Q: The target is the phosphomevalonate dehydratase small subunit from Methanococcoides burtonii.

Target sequence: MVTIKIECRTIARGVAEGEVLLSEDALSFLGNVDPKTGVVVDPGHAIYGECIRDKILVFPHGKGSTVGSYVIYQLKKNNVSPAAMINIDSEPIVAVGAIISDIPLVDRLDKDPFTIFKNGDRVKVDSTSGFVELMDR

Starting minibinder: MGWKKTLLKQLEQLKKFEDKFSTLLVLLIALAMAAKEEGENFSIDEALRLVKENAPAFSGVDLDEVKRAFNKYMEENQ

A model of the two together, with the target as the first chain:
């Protein structure tokens, strides 16, 4: 089995592996996600009803309140955070949240993650080294 | 959580963002809220002093305006 390595920009250092959950919608951590369960609770959101716990969460960028950085911290404290996050292009709310919570975060992948990943793919995020590795099921 | 040590470490990781003002403001708000949860006293004045003394990547940021935005946010969004 041949793995695919994709170069990326390091935002929050770390290494994690897990199943991909793709969200084509931007995420507002304050409002879209329940900090106690990790479940997406906004009925209008593309991944409504999904749980982000231990996922490699792929979304274009964060949005909304700067309180969202603290919600990411709450998710980590409650053990329901993503294992890692992948953005198209990170913005400060999610970046700060990831860094204070020790959740690996990368962006600007050399290949479009929404083209190359499918839900359920196993992916290793090596943010410390600056690559993402698509592993087969 | 020693919010002072955390601030200095995270400023180094966040220096790559172009919007230095928003990056610094978001960091300070998040640290203040995390420090409150941990029972620590956060001081915006001490935080900005540490930024001025230790984070040259943020030297172009108007720290007085950061303080005003921080205080306005904390008053409105407790």
């Amino acid at each position: 089995m041949v793995t695919i390595k994709i170069e990326c920009r390091t935002i929050a250092r770390g290494v994690a592996e897990g199943e991909v959950l793709l969200s084509e919608d931007a995420l507002s951590f304050l409002g879209n996600v329940d900090p106690k369960t990790g479940v997406v609770v906004d009925p209008g959101h593309a991944i409504y009803g999904e749980c982000i716990r231990d996922k490699i969460l792929v979304f274009p960028h964060g949005k909304g309140s700067t309180v969202g950085s603290y919600v990411i911290y709450q998710l980590k404290k409650n053990n329901v955070s993503p294992a890692a996050m992948i953005n198209i292009d990170s913005e400060p709310i999610v970046a700060v949240g990831a860094i204070i919570s020790d959740i690996p975060l990368v962006d600007r992948l050399d290949k479009d993650p929404f083209t190359i990943f499918k839900n359920g793919d196993r992916v290793k995020v090596d943010s410390t080294s600056g690559f993402v590795e698509l592993m087969d099921r | 959580m020693g919010w002072k040590k955390t601030l200095l470490k995270q400023l180094e990781q966040l220096k790559k963002f172009e919007d230095k003002f928003s990056t610094l403001l978001v960091l300070l708000i998040a640290l203040a809220m995390a420090a409150k949860e941990e029972g620590e006293n956060f001081s915006i004045d001490e935080a900005l002093r540490l930024v001025k003394e230790n984070a040259p990547a943020f030297s172009g940021v108007d720290l007085d305006e950061v303080k005003r935005a921080f205080n306005k946010y904390m008053e409105e969004n407790q």

A: All structures and binding outcomes here are computed predictions, not measurements.

Q: The starting design is the baseline, and its placement on the target is too uncertain to assign contacts. Sort arginine in place of its Gln13, in helix 1, into one of three bins: stronger binder, weaker binder or no change.

A: No change is predicted. The placement stays uncertain, and the baseline stands.

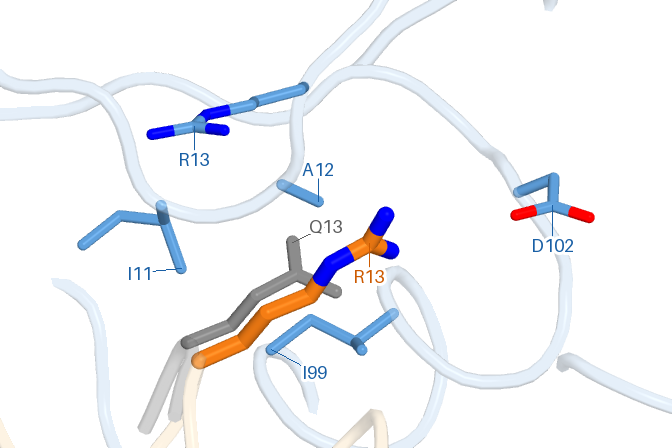
Arginine (orange) in place of binder Gln13 (gray), with target residues in blue, including Arg13, Ile99 and Asp102. Here and below, any dashes link polar atoms that lie close in one sampled model; the description keeps to bonds found in a majority of the models.

Q: Does aspartate in place of Lys16, in a binder loop, make this a better binder?

A: No, it is predicted to be no different. Reversing the charge leaves the docking unresolved, so lysine stays.

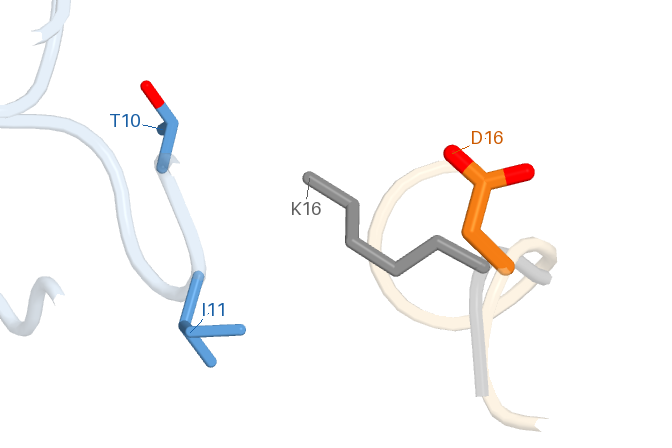
Aspartate in place of binder Lys16, with target Thr10 and Ile11.

Q: Is leucine in place of Glu38, in the binder's helix 2, favourable or unfavourable for binding?

A: Unfavourable, by prediction. Losing the negative charge may matter, but neither model offers reliable contacts to show why.

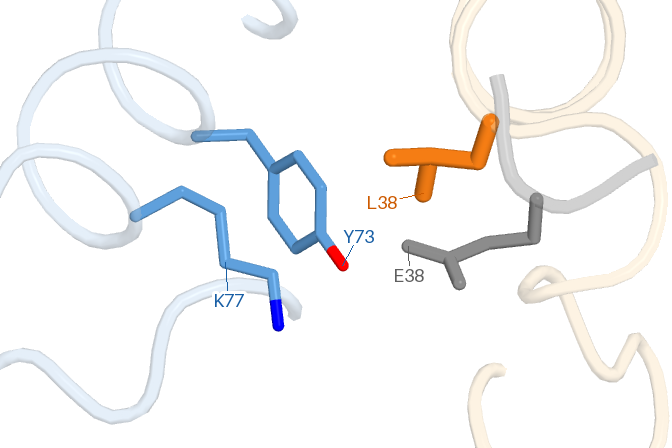
Leucine in place of binder Glu38, with target Tyr73 and Lys77.

Q: Would valine in place of Thr23, also in helix 2, be preferred over the baseline?

A: No, neither is predicted to bind better. Trading a hydroxyl for a methyl group does not settle where the binder sits.

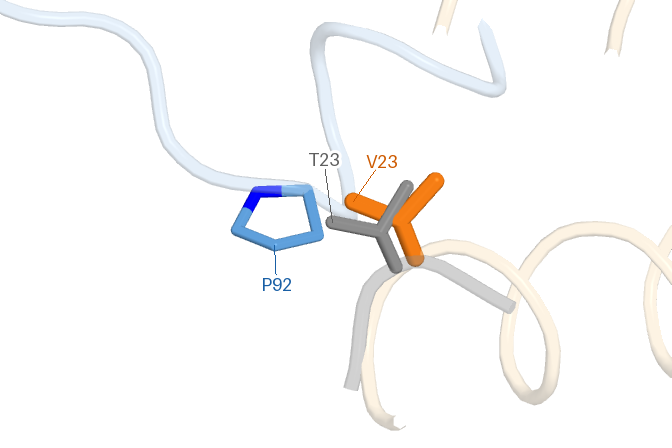
Valine in place of binder Thr23, with target Pro92.

Q: Should I expect aspartate in place of the binder's Glu38 to leave binding intact, or change it?

A: Expect a change for the better. The binder now docks in a defined way, with Asp38 forming a hydrogen bond to target Tyr73 and a salt bridge with target Lys77. Glutamate carries the same charge, so the shorter side chain probably positions it better. This design becomes the baseline.

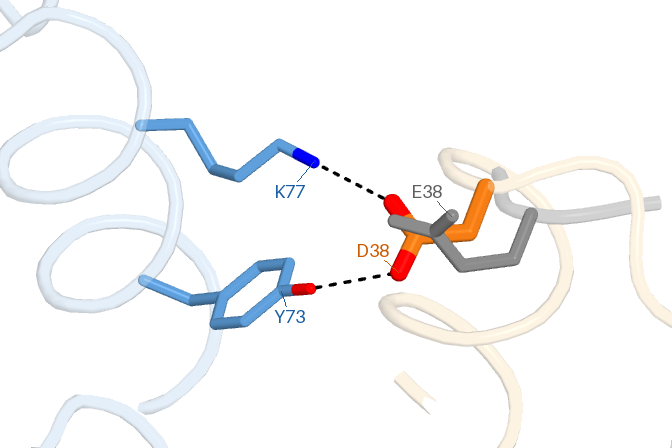
Aspartate in place of binder Glu38, with target Tyr73 and Lys77.

Q: Asn41, in a binder loop, has no consistent contact with the target. Is glutamate in its place likely to gain or lose affinity?

A: Likely neither, as predicted affinity holds. The docking becomes uncertain, however, and the mutation is not kept.

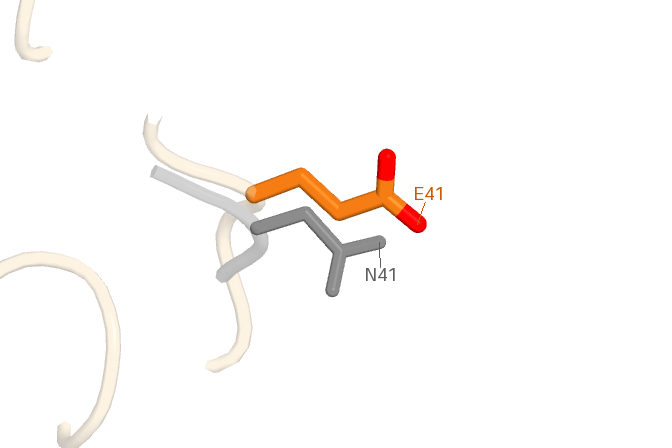
Glutamate in place of binder Asn41, with no target residue close enough to draw.

Q: The binder's Met1, in its opening loop, rests against target Tyr73. Does phenylalanine in its place count as stronger, weaker or no change?

A: Weaker, in the prediction. The complex loses its defined arrangement, so new contacts cannot be read. A rigid ring may fit less readily than flexible methionine.

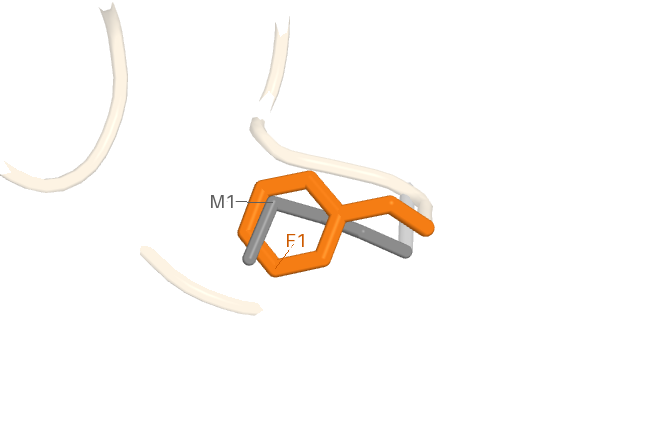
Phenylalanine in place of binder Met1, with the old binder overlaid on the new pose and no target residue close enough to draw.

Q: Met33, in the binder's helix 2, lies against target Tyr70. Does tyrosine in its place make a better binder?

A: No, a worse one is predicted, with no dependable placement. Perhaps methionine bends around the target's ring in a way that bulkier tyrosine cannot.

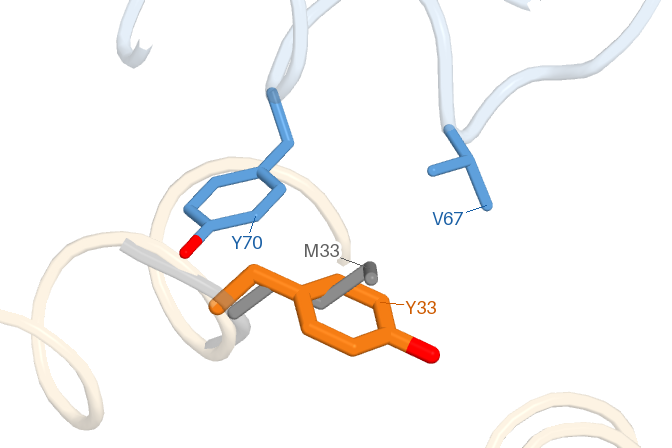
Tyrosine in place of binder Met33, with target Val67 and Tyr70.

Q: Gln10, in the binder's helix 1, touches target Ile99. State whether valine in its place is favourable or unfavourable.

A: Favourable, with a large predicted gain. Val10 still touches Ile99, while binder Thr6 now meets target Ile100, and binder Lys9 lies against Ile99 and hydrogen-bonds to its backbone. A compact nonpolar side chain probably suits this hydrophobic patch and lets the helix settle against it. Val10 joins Asp38 in the baseline.

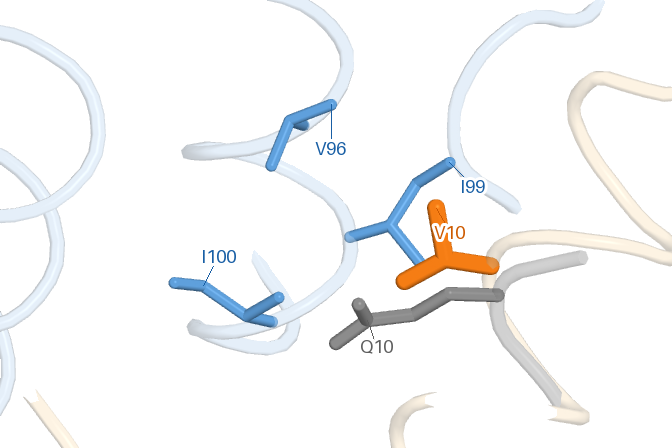
Valine in place of binder Gln10, with target Val96, Ile99 and Ile100.

Q: The binder's loop residue Lys16 has no lasting target contact in this baseline. Would a design with glutamine in its place be preferred?

A: No, they are predicted to bind about equally. Gln16 grazes target Thr10, and binder Ala34 meets target Tyr70. But binder Glu12 loses its salt bridge with target Arg13, and binder Phe17 leaves target Ser90 and Ala95. These shifts may cancel out, and lysine stays.

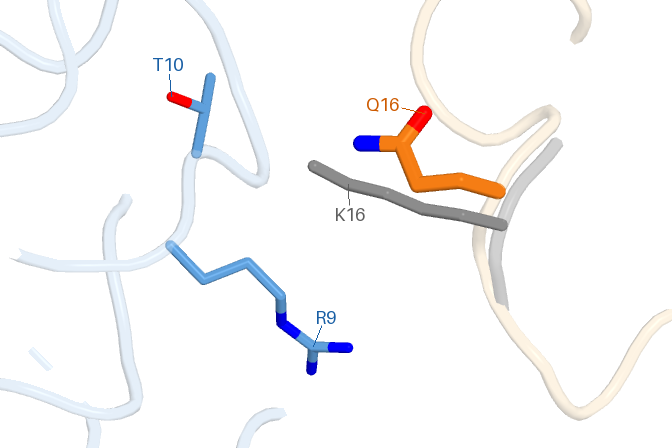
Glutamine in place of binder Lys16, with target Arg9 and Thr10.

Q: Leu14, in the binder's helix 1, nestles against target Ala95 and Ile99. Should I expect tryptophan in its place to change binding?

A: Yes, expect a change for the worse. Trp14 finds no stable contact. Binder Lys15 gains contacts with target Thr10 and Ile11, as does binder Thr23 with target Pro92. However, binder Phe17 leaves target Ser90, binder Val26 leaves Pro92, and the binder's own Tyr73 loses its hydrogen bond to target Thr66. The large ring probably fails to fit and displaces the interface.

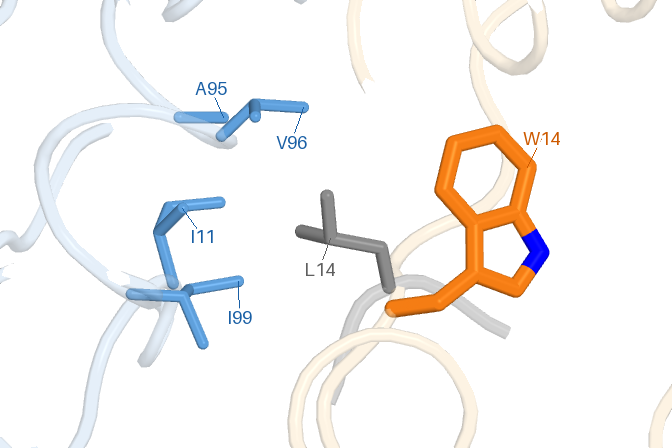
Tryptophan in place of binder Leu14, with target Ile11, Ala95, Val96 and Ile99.

Q: Leu63, in the binder's helix 4, has no regular partner on the target. Is isoleucine in its place likely to gain or lose affinity?

A: Neither, as modelled affinity holds. Ile63 also lacks a partner, which may explain the indifference. Binder Tyr73 adds a hydrogen bond to target Ser65 without evident benefit, and the baseline stands.

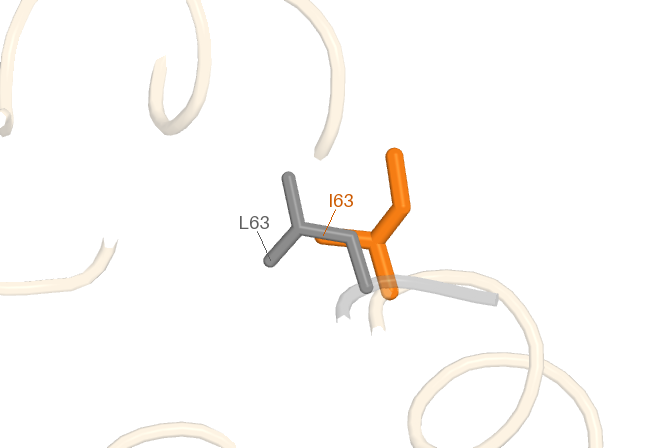
Isoleucine in place of binder Leu63, with no target residue close enough to draw.

Q: Leu27, in the binder's helix 2, contacts target Val96. Which bin fits alanine in its place: stronger, weaker or no change?

A: Stronger, by prediction. Ala27 still reaches Val96, though binder Lys9 loses its hydrogen bond to the backbone of target Ile99. The contacts do not explain the gain, but less bulk may ease crowding. Ala27 is carried into the baseline.

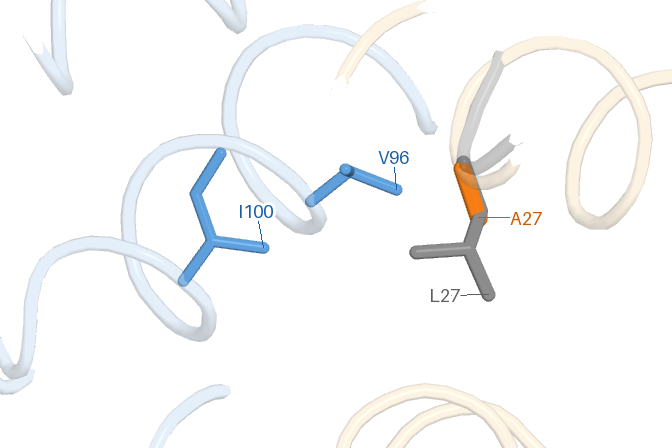
Alanine in place of binder Leu27, with target Val96 and Ile100.

Q: Glu37, in the binder's helix 2, leans on target Tyr70 and hydrogen-bonds to it. Does arginine in its place make a better binder?

A: No, predicted binding is about the same. Arg37 touches target Tyr70, Tyr73 and Lys77, but lacks the hydrogen bond and brings positive charge near Lys77, whose salt bridge with binder Asp38 disappears. Broader packing may offset poorer charge pairing. Glutamate stays.

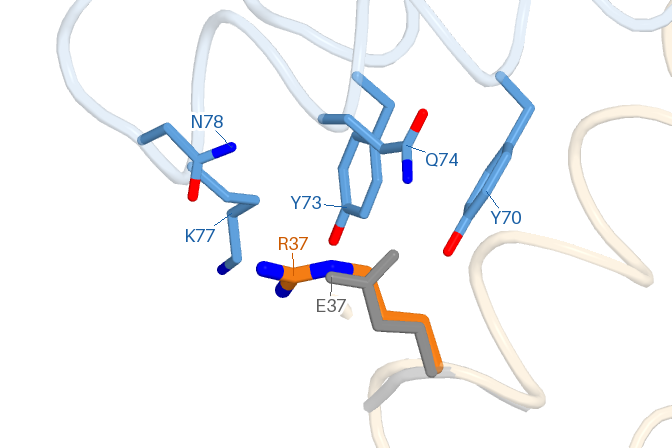
Arginine in place of binder Glu37, with target residues including Tyr70, Tyr73 and Lys77.

Q: The binder's Asp38 touches and hydrogen-bonds to target Tyr73, and pairs with target Lys77. Is tryptophan in its place favourable or unfavourable?

A: Unfavourable, as modelled. Trp38 keeps both interactions with Tyr73 but cannot form the salt bridge. Binder Glu37 gains contact with Lys77, while binder Met1 and Ala34 leave target Tyr73, and binder Lys16 loses a hydrogen bond to the backbone of target Thr10. Lost charge and added bulk probably both count, consistent with the leucine result here.

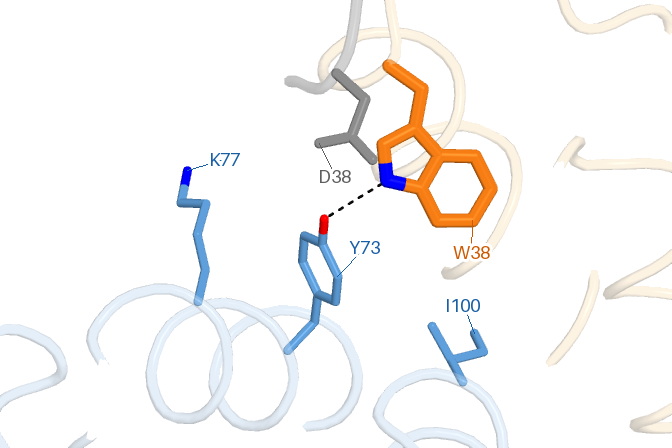
Tryptophan in place of binder Asp38, with target Tyr73, Lys77 and Ile100.

Q: Which design comes out best overall?

A: The one with valine in place of Gln10, alanine in place of Leu27 and aspartate in place of Glu38. It is predicted to bind far better than the start, with a confidently modelled interface.

Its sequence: MGWKKTLLKVLEQLKKFEDKFSTLLVALIALAMAAKEDGENFSIDEALRLVKENAPAFSGVDLDEVKRAFNKYMEENQ

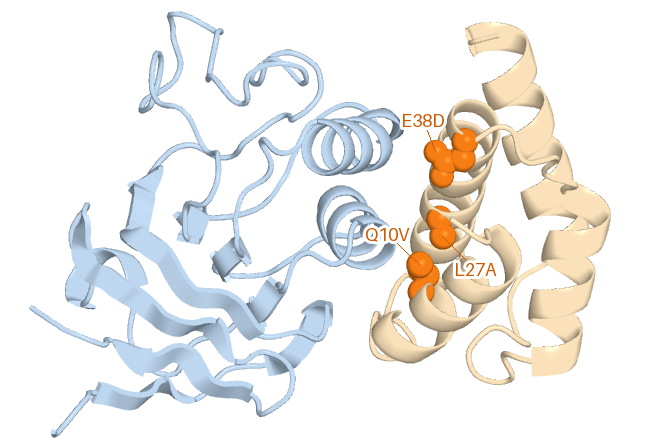
The whole final complex, with the target pale blue, the binder pale orange and binder side chains Val10, Ala27 and Asp38 as orange spheres.

Q: What does this target want from a binder?

A: The predictions favour modestly sized nonpolar side chains along the target helix spanning Pro92 to Ile100. Binder Val10, Leu14 and Ala27 fill that role, alongside Phe17, Val26 and Leu31, whose alternatives are untested.

At the target's Tyr70, Tyr73 and Lys77, they favour flexible methionines at binder positions 1 and 33 and a short acid at 38. Further modelled links include salt bridges from binder Lys9 to target Asp102 and from binder Glu12 to target Arg13.

They argue against aromatic replacements at binder positions 1, 14, 33 and 38, and against removing the negative charge at 38. The mutations tried at 13, 16, 23, 37, 41 and 63 offer no predicted advantage, though several come from uncertain complexes.